Client: The target is a fructose-6-phosphate aldolase from Bacteroidota, possibly just one domain of it: MYLIKVKGVAKIPDYVQLRDDSFTLLAYFRVDRPDKSLEKIGLGDKLSYIMAIVRDLPFGQIKKIEL

The starting binder is this nanobody: QVQLVESGGALVQPGGSLRLSCAASGFTDRLYALRWYRQAPGKEREWVAGMLIPSGLTSYEDSVKGRFTISRDDARNTVYLQMNSLKPEDTAVYYCNVDSYNGYWGQGTQVTVSS

A model of the two together, with the target as the first chain:
């Protein structure tokens, strides 16, 4: 899986894209509101792990993760 | 409205090469994936290759690795699929797709690999 942190512009907040190995968009969520999107795809129990990575990830950077 | 037009499909011999094009318009996202799929008669559509834009990171389905290469031409808003060492099992209608909230499919382009 890939995490991509995207800086917001204008009225769009900063957000994260979560994609599988084929680049299918599995979820995207605001950096400050991750809960619902991760729960919707069955990753609610990975919330702390994902957000620890997102916290340290620079905007525009891509991080491959294993879940 | 996003529009996708595939082109470049042809009849080629086994071992031949072909370059497909995907012209995209109406797309405003700053970060997205462009993906190639194919569908053979009587089979489900399957993912072939993808590129994250603008980073250029690519990913390929195992059976095409080393034979297919995805590339882009930012000046023409076009993404290419270079297909080398073509095999009869590569015969399919090829589609490009960009992720958006609704998903869009073009008409596809027929690739036929036959001796």
């Amino acid at each position: 899986m890939y995490l991509i942190k995207v800086k917001g512009v204008a009225k769009i907040p900063d957000y994260v894209q979560l994609r599988d190995d084929s680049f299918t968009l599995l979820a995207y969520f605001r950096v400050d509101r991750p809960d619902k999107s991760l729960e919707k795809i069955g990753l609610g129990d990975k919330l702390s792990y994902i957000m620890a990575i997102v916290r340290d990830l620079p905007f525009g950077q891509i991080k491959k993760i294993e879940l | 409205q996003v529009q996708l037009v595939e082109s470049g499909g042809a009849l080629v011999q086994p071992g031949g090469s072909l370059r497909l094009s995907c012209a995209a318009s109406g797309f405003t996202d700053r970060l997205y994936a462009l993906r190639w799929y194919r569908q053979a008669p009587g089979k489900e559509r399957e993912w072939v290759a993808g590129m994250l834009i603008p980073s250029g990171l690519t990913s390929y389905e195992d059976s095409v690795k080393g034979r297919f290469t995805i590339s882009r031409d930012d000046a023409r808003n076009t993404v290419y699929l270079q297909m080398n060492s073509l095999k009869p099992e590569d015969t399919a209608v090829y589609y490009c797709n960009v992720d958006s909230y609704n998903g869009y499919w073009g008409q596809g382009t027929q690739v036929t690999v036959s001796s």

Where do they meet?

Consultant: On a set of target strands and the loop from D21 to L25, with each chain numbered sequentially rather than by an antibody scheme. All structures and binding effects here are computed estimates, untested by experiment.

In the binder's CDR2, L52, L57 and S59 gather around target F23. In CDR1, R30 reaches target K7 and V9, L31 rests on target I4, and R35 hydrogen-bonds to target T24. Framework W47 lies against target S22, and D99 in CDR3 forms a salt bridge with target R19. Each round is compared with the working design, the best so far.

Client: Is T to V at position 58 harmful or helpful?

Consultant: Neither, by prediction, so T58 stays. Both side chains only graze target F23, which suggests the threonine hydroxyl matters little.

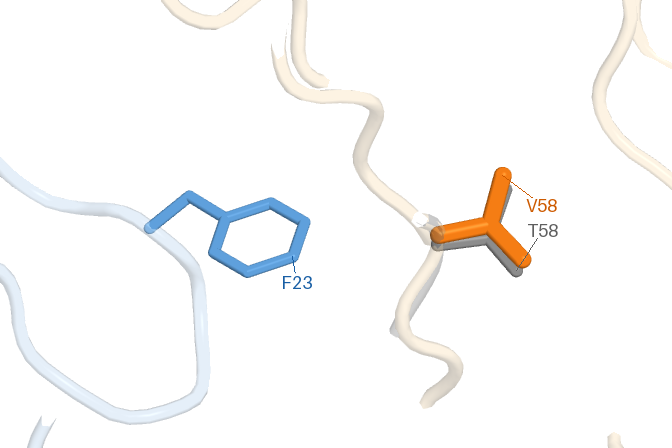
T to V at position 58 beside target F23, with the old side chain gray, the new one orange and the target blue. In every panel, a dashed line is a polar contact in that particular model; a bond that most other predictions lack is treated as absent in the text.

Client: Is the interaction likely to be reinforced by Y to F at position 101?

Consultant: No, it is predicted to be left as is, and Y101 stays. Neither ring keeps a steady contact with the target in this design.

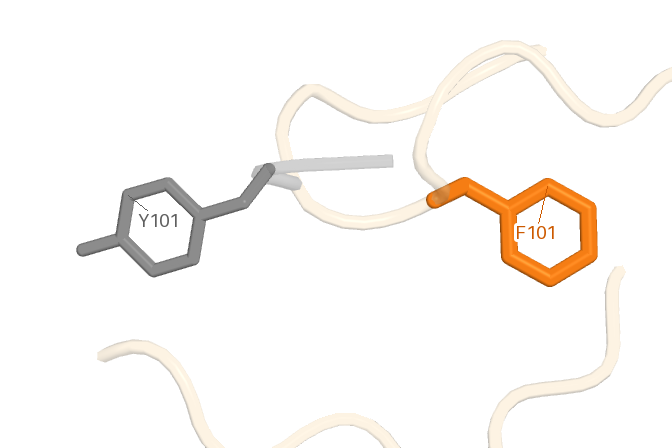
Y to F at position 101, with the old binder laid onto the new pose and no target residue close enough to draw.

Client: How does G to L at position 50 compare with the working design?

Consultant: It probably underperforms. Binder G50 just brushes target F23, and with leucine the complex has no reliable predicted arrangement. There may be too little room for a side chain.

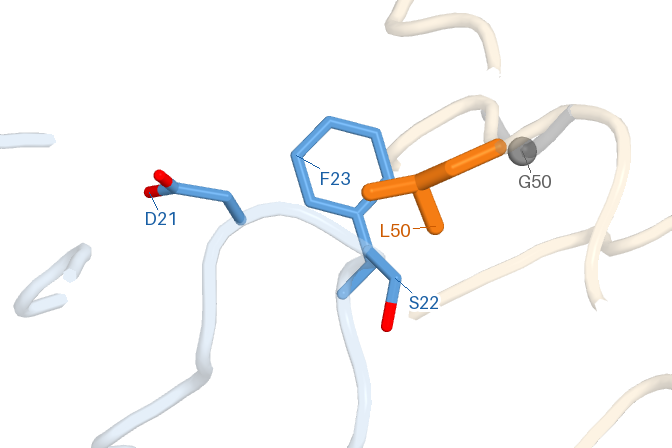
G to L at position 50, overlaid on the earlier pose near target D21, S22 and F23.

Client: Does L to F at position 52 help or harm?

Consultant: Apparently neither in the model, so L52 stays. Leucine lies against target R19 and F23, while the ring meets target I4, F23 and I62. Binder R35 and W47 gain packing on the target loop, but R35 nears the like charge of target R19, and binder R30 loses its hydrogen bond to the target K7 backbone. The gains and losses may cancel.

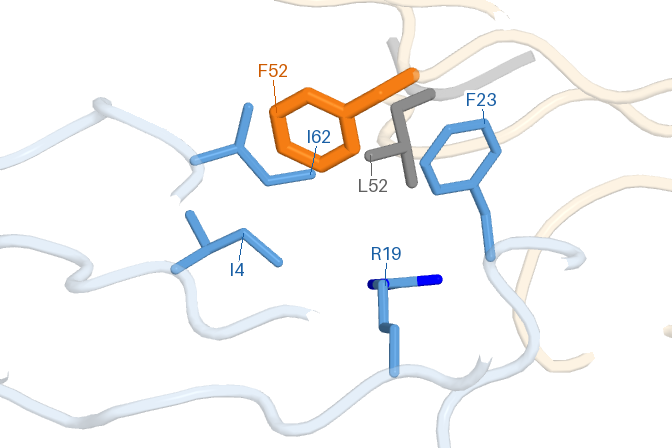
L to F at position 52 among target I4, R19, F23 and I62.

Client: Take Y to T at position 32, A to L at 33, R to P at 35 and L to N at 57 together. Is the interaction reinforced?

Consultant: No, it is predicted to be undermined, with no dependable placement of the binder. Originally Y32 and A33 skim target R19, R35 bonds to target T24, and L57 covers target Y2, F23 and I62. Proline could distort the binder's strand, and asparagine may suit that oily patch poorly, but no single mutation can be blamed.

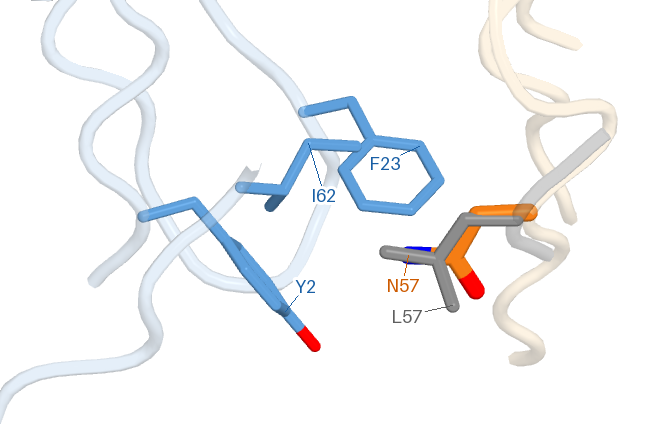
L to N at position 57, overlaid on the earlier pose near target Y2, F23 and I62.

Client: Evaluate L to M at position 57.

Consultant: It probably matches the working design, which keeps L57. Methionine still lies on target Y2 and I62, though no longer on F23. A flexible hydrophobic chain seems an adequate substitute.

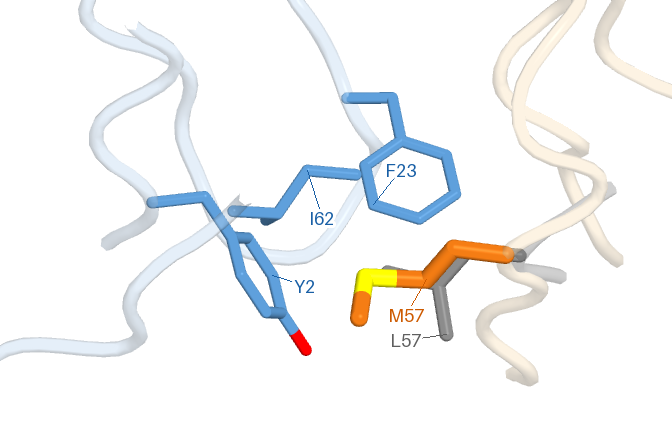
L to M at position 57 with target Y2, F23 and I62.

Client: Is R to T at position 35 harmful or helpful?

Consultant: Neither, the prediction suggests, and R35 remains. The hydrogen bond to target T24 gives way to a faint touch on target S22, so that bond looks dispensable here.

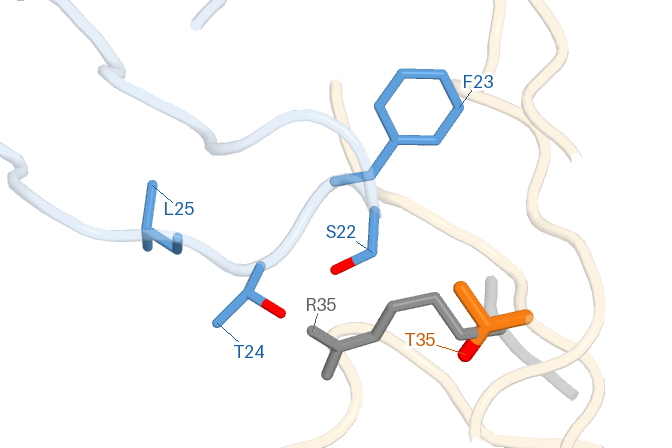
R to T at position 35 beside target S22, F23, T24 and L25.

Client: Is L to K at position 52 likely to reinforce the interaction?

Consultant: No, it is expected to undermine it. Leucine sits against target R19 and F23, whereas the lysine variant finds no convincing fit. A positive charge between an arginine and an aromatic ring is plausibly costly.

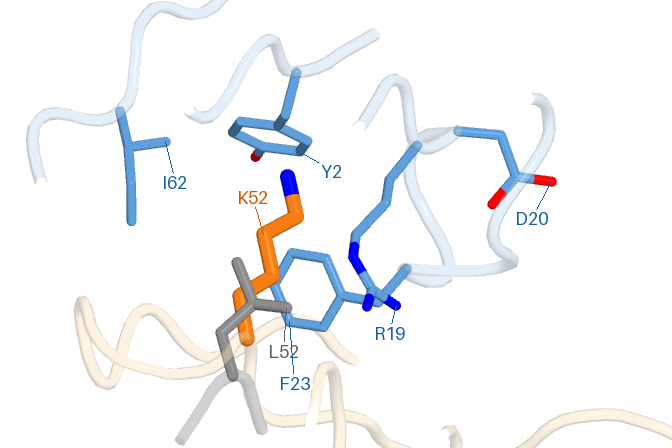
L to K at position 52, overlaid on the earlier pose near target R19, F23 and I62.

Client: How about A to E at position 33, S to L at 55, L to F at 57 and S to Y at 59?

Consultant: The set probably underperforms the working design, and its placement is uncertain. Beforehand, binder A33 and S55 make only glancing contacts, L57 and S59 flank target F23, and S59 hydrogen-bonds to the target D21 backbone. Four larger side chains may crowd the site, but their effects cannot be separated.

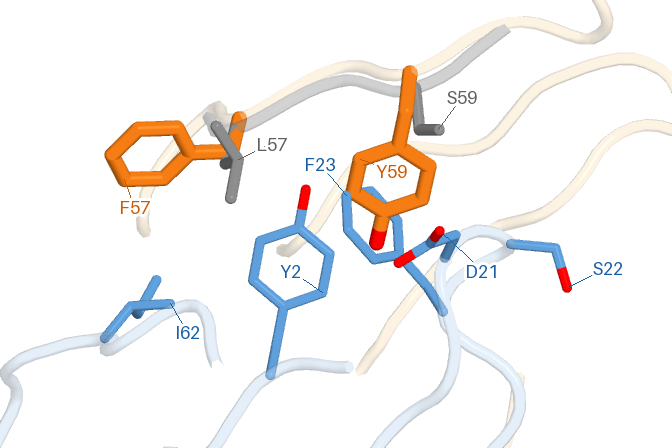
L to F at position 57 and S to Y at 59, overlaid on the earlier pose near target Y2, D21, F23 and I62.

Client: Is L to E at position 52 helpful or harmful?

Consultant: Harmful, by prediction. No trustworthy pose replaces leucine's packing on target R19 and F23, although glutamate could in principle pair with the arginine. With both charges faring poorly, the position seems to want a nonpolar group.

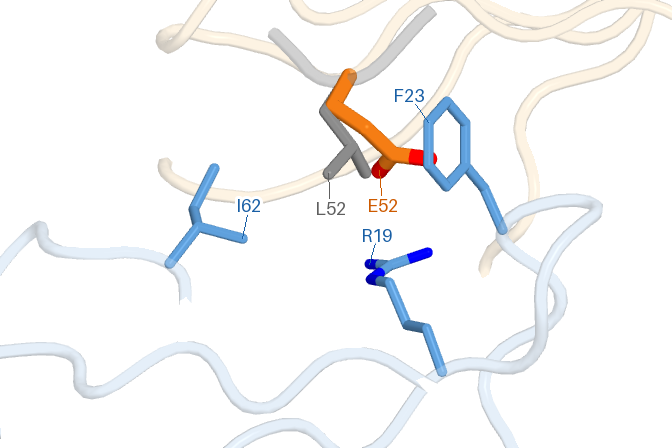
L to E at position 52, overlaid on the earlier pose near target R19, F23 and I62.

Client: Would L to Y at position 31 reinforce the interaction?

Consultant: Yes, it is predicted to, and Y31 enters the working design. Leucine rests on target I4; tyrosine reaches target V6 and hydrogen-bonds through its own backbone to target Q17. Binder R35 gains packing on target F23 and T24, and the binder D99 backbone bonds to target R19, though L52 slips off that arginine. The larger ring may seat the whole binder better.

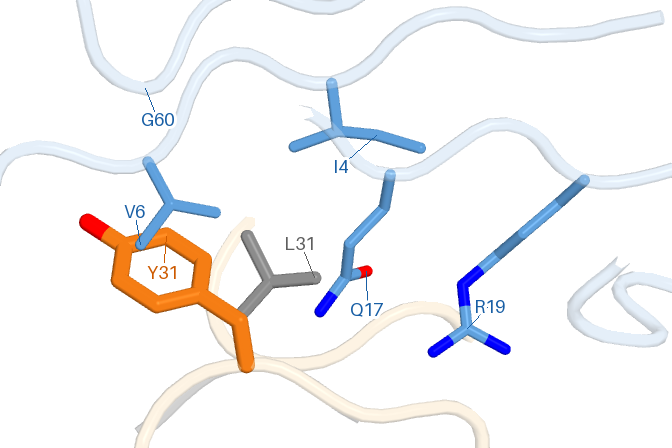
L to Y at position 31 among target I4, V6, Q17, R19 and G60.

Client: Evaluate L to A at position 52 against that design.

Consultant: It probably underperforms by a wide margin. Leucine now spans target I4 and F23, and with alanine the binder cannot be placed reliably. A methyl group is presumably too short to fill the gap.

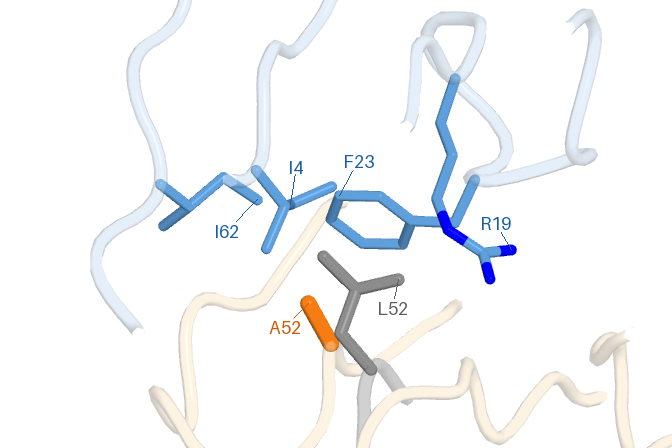
L to A at position 52 with target I4, R19, F23 and I62.

Client: With Y31 present, is L to F at position 52 harmful or helpful?

Consultant: Harmful, apparently, in this model. The ring adds target R19 and I62 to leucine's contacts, and binder A33 settles on target F23. However, Y31 loses its bond to target Q17, and R35 its packing on target F23 and T24. The extra bulk seems to undo gains that come with Y31, so a once neutral mutation now has a cost.

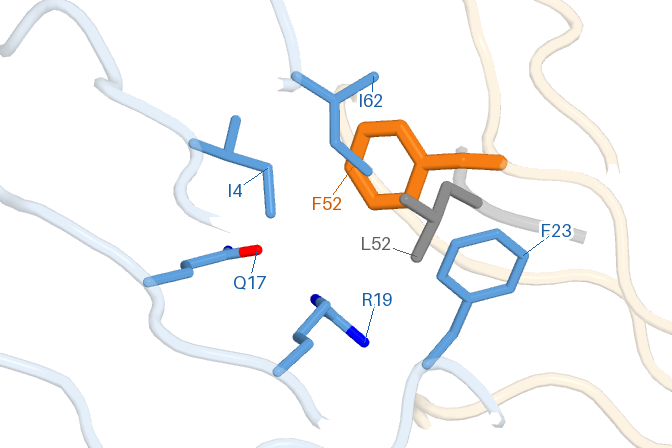
L to F at position 52 with target I4, Q17, R19, F23 and I62.

Client: Is S to Y at position 100 likely to reinforce the interaction?

Consultant: No, the predicted interaction is about the same, so S100 stays. Serine skims target R19 and L25; tyrosine leans fully on L25, and binder L52 regains target R19. In exchange, binder D99 loses hydrogen bonds with target R19 and L25, and binder R35 its packing on target T24.

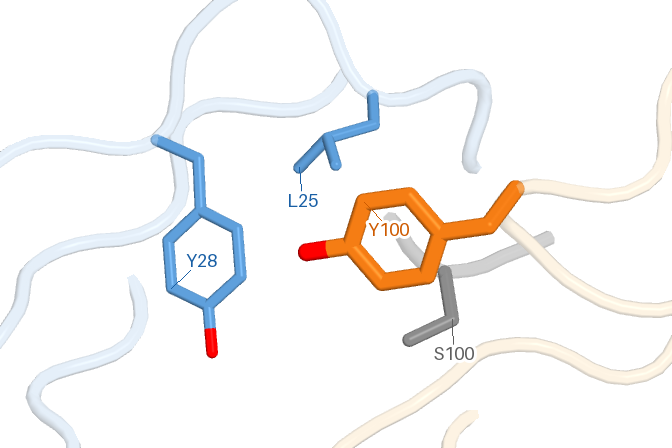
S to Y at position 100 near target L25 and Y28, with the old binder laid onto the new pose.

Client: Evaluate R to S at position 35, L to G at 52, D to Y at 99 and Y to L at 101 together.

Consultant: They probably fall far below the working design, and no credible pose emerges. The replaced residues all engage the target: R35 holds its S22 to T24 stretch, L52 its I4 and F23, D99 its R19 and L25, and Y101 by now its Y28. Given the alanine result, glycine at 52 is a suspect, but this round does not isolate it.

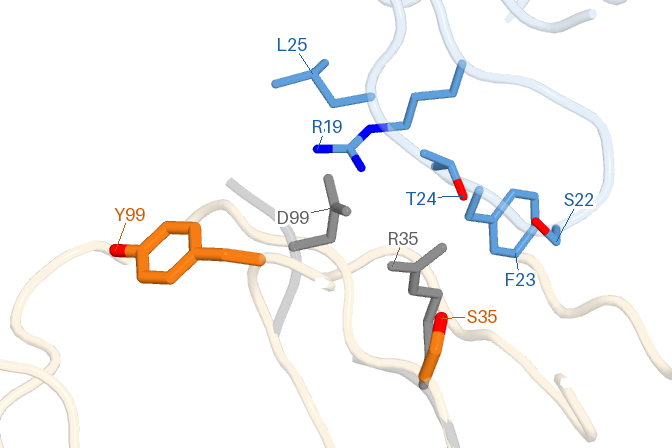
D to Y at position 99 and R to S at 35, overlaid on the earlier pose near target R19 and S22 to L25.

Client: Does G to N at position 50 help or harm?

Consultant: It is predicted to harm, severely. Glycine lightly touches target F23, and asparagine leaves the pose unresolved. Polar and nonpolar replacements both suffer, which points to a lack of space.

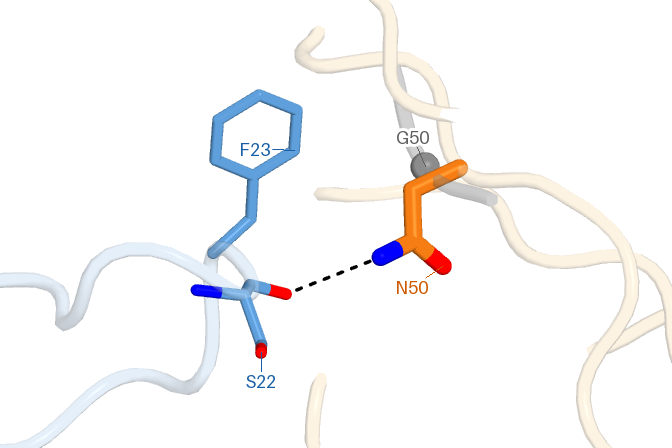
G to N at position 50 beside target S22 and F23.

Client: Is the interaction likely to be reinforced by D to N at position 99?

Consultant: Yes, likely reinforced in the model, and N99 is carried forward. The salt bridge to target R19 becomes a neutral hydrogen bond, the backbone bonds with target R19 and L25 persist, and asparagine also rests on target T24. Binder Y101 gains a hydrogen bond to target Y15 and contact with L25, while binder R35 loses packing on target F23 and T24. An amide both donates and accepts hydrogen bonds, and may be cheaper to bury than a charge.

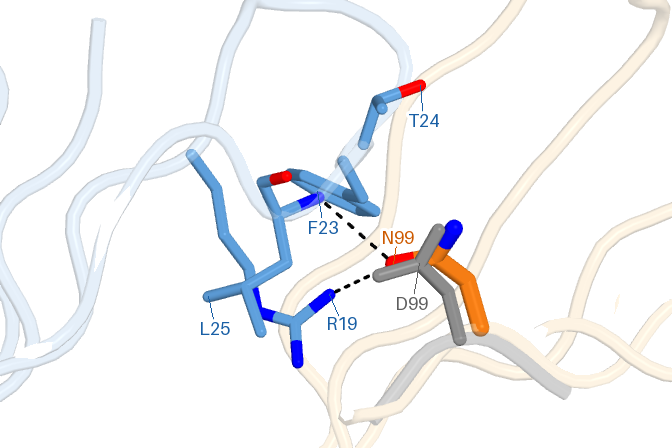
D to N at position 99 among target R19, F23, T24 and L25.

Client: Are P to A at position 54, S to F at 55, Y to I at 101 and G to E at 103 harmful or helpful together?

Consultant: Helpful, by prediction, and all four join the working design. Where serine only grazes target I62, F55 spreads over target I4, G60, Q61 and I62. I101 keeps target Y28 but gives up Y15 and L25, and positions 54 and 103 have no steady contact before or after. Binder Y31 and L52 gain target I4 and R19 respectively, while binder R30 and L57 lose target V9 and I62. Burying the new ring is a plausible cause, but no variant separates it from the others.

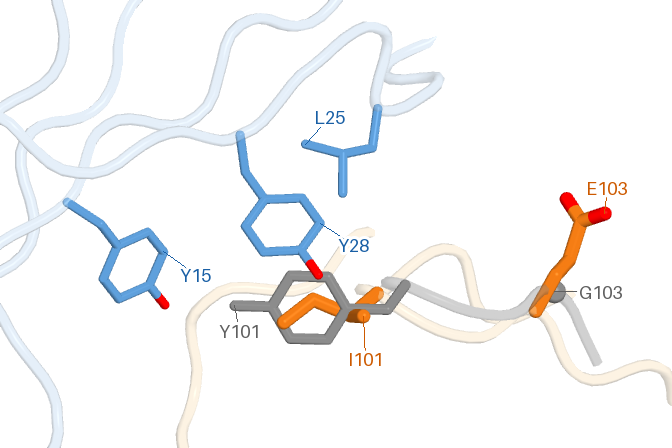
Y to I at position 101 and G to E at 103, with target Y15, L25 and Y28.

Client: How does A to I at position 33 compare with the working design?

Consultant: It probably underperforms badly. Alanine just reaches target R19 and F23, and the isoleucine variant has no dependable pose. A branched chain may wedge the surfaces apart.

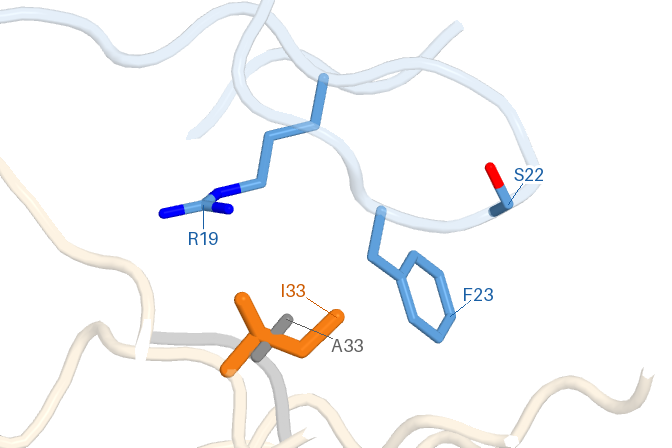
A to I at position 33 near target R19, S22 and F23.

Client: Which design comes out best overall?

Consultant: The one carrying Y31, A54, F55, N99, I101 and E103, which is predicted to be far better than the start and has a confidently modelled interface: QVQLVESGGALVQPGGSLRLSCAASGFTDRYYALRWYRQAPGKEREWVAGMLIAFGLTSYEDSVKGRFTISRDDARNTVYLQMNSLKPEDTAVYYCNVNSINEYWGQGTQVTVSS

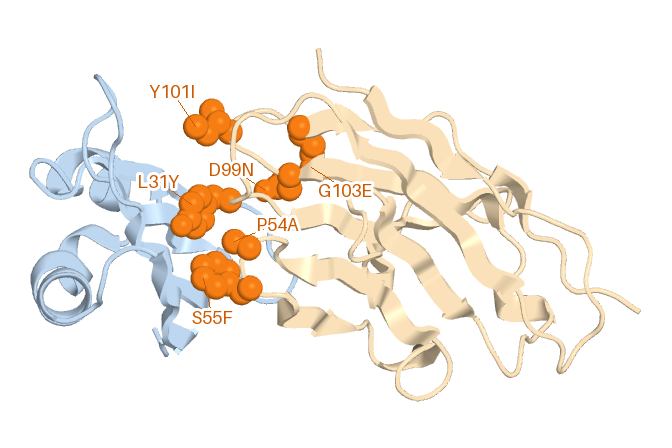
The whole final complex, with the target pale blue, the binder pale orange and side chains that differ from the start as orange spheres.

Client: What does this target want from a binder?

Consultant: The predictions favor hydrophobic cover over target F23 and the neighboring strands. On the binder, that means leucine at 52, leucine or methionine at 57, and tyrosine at 31 over target I4 and V6. Phenylalanine at 55 and isoleucine at 101 also fit, though they are supported only as part of a group.

Along target R19 and the loop, they favor hydrogen bonding, with asparagine preferred over aspartate at binder position 99. Binder S59 and R35 bond to that loop and W47 rests against it, although R35 appears replaceable in the starting design.

They argue against charged or very small residues at 52, against phenylalanine there once Y31 is present, and against enlarging binder G50 or A33. Those two make little contact, yet their small size seems to be what lets the binder close around target F23.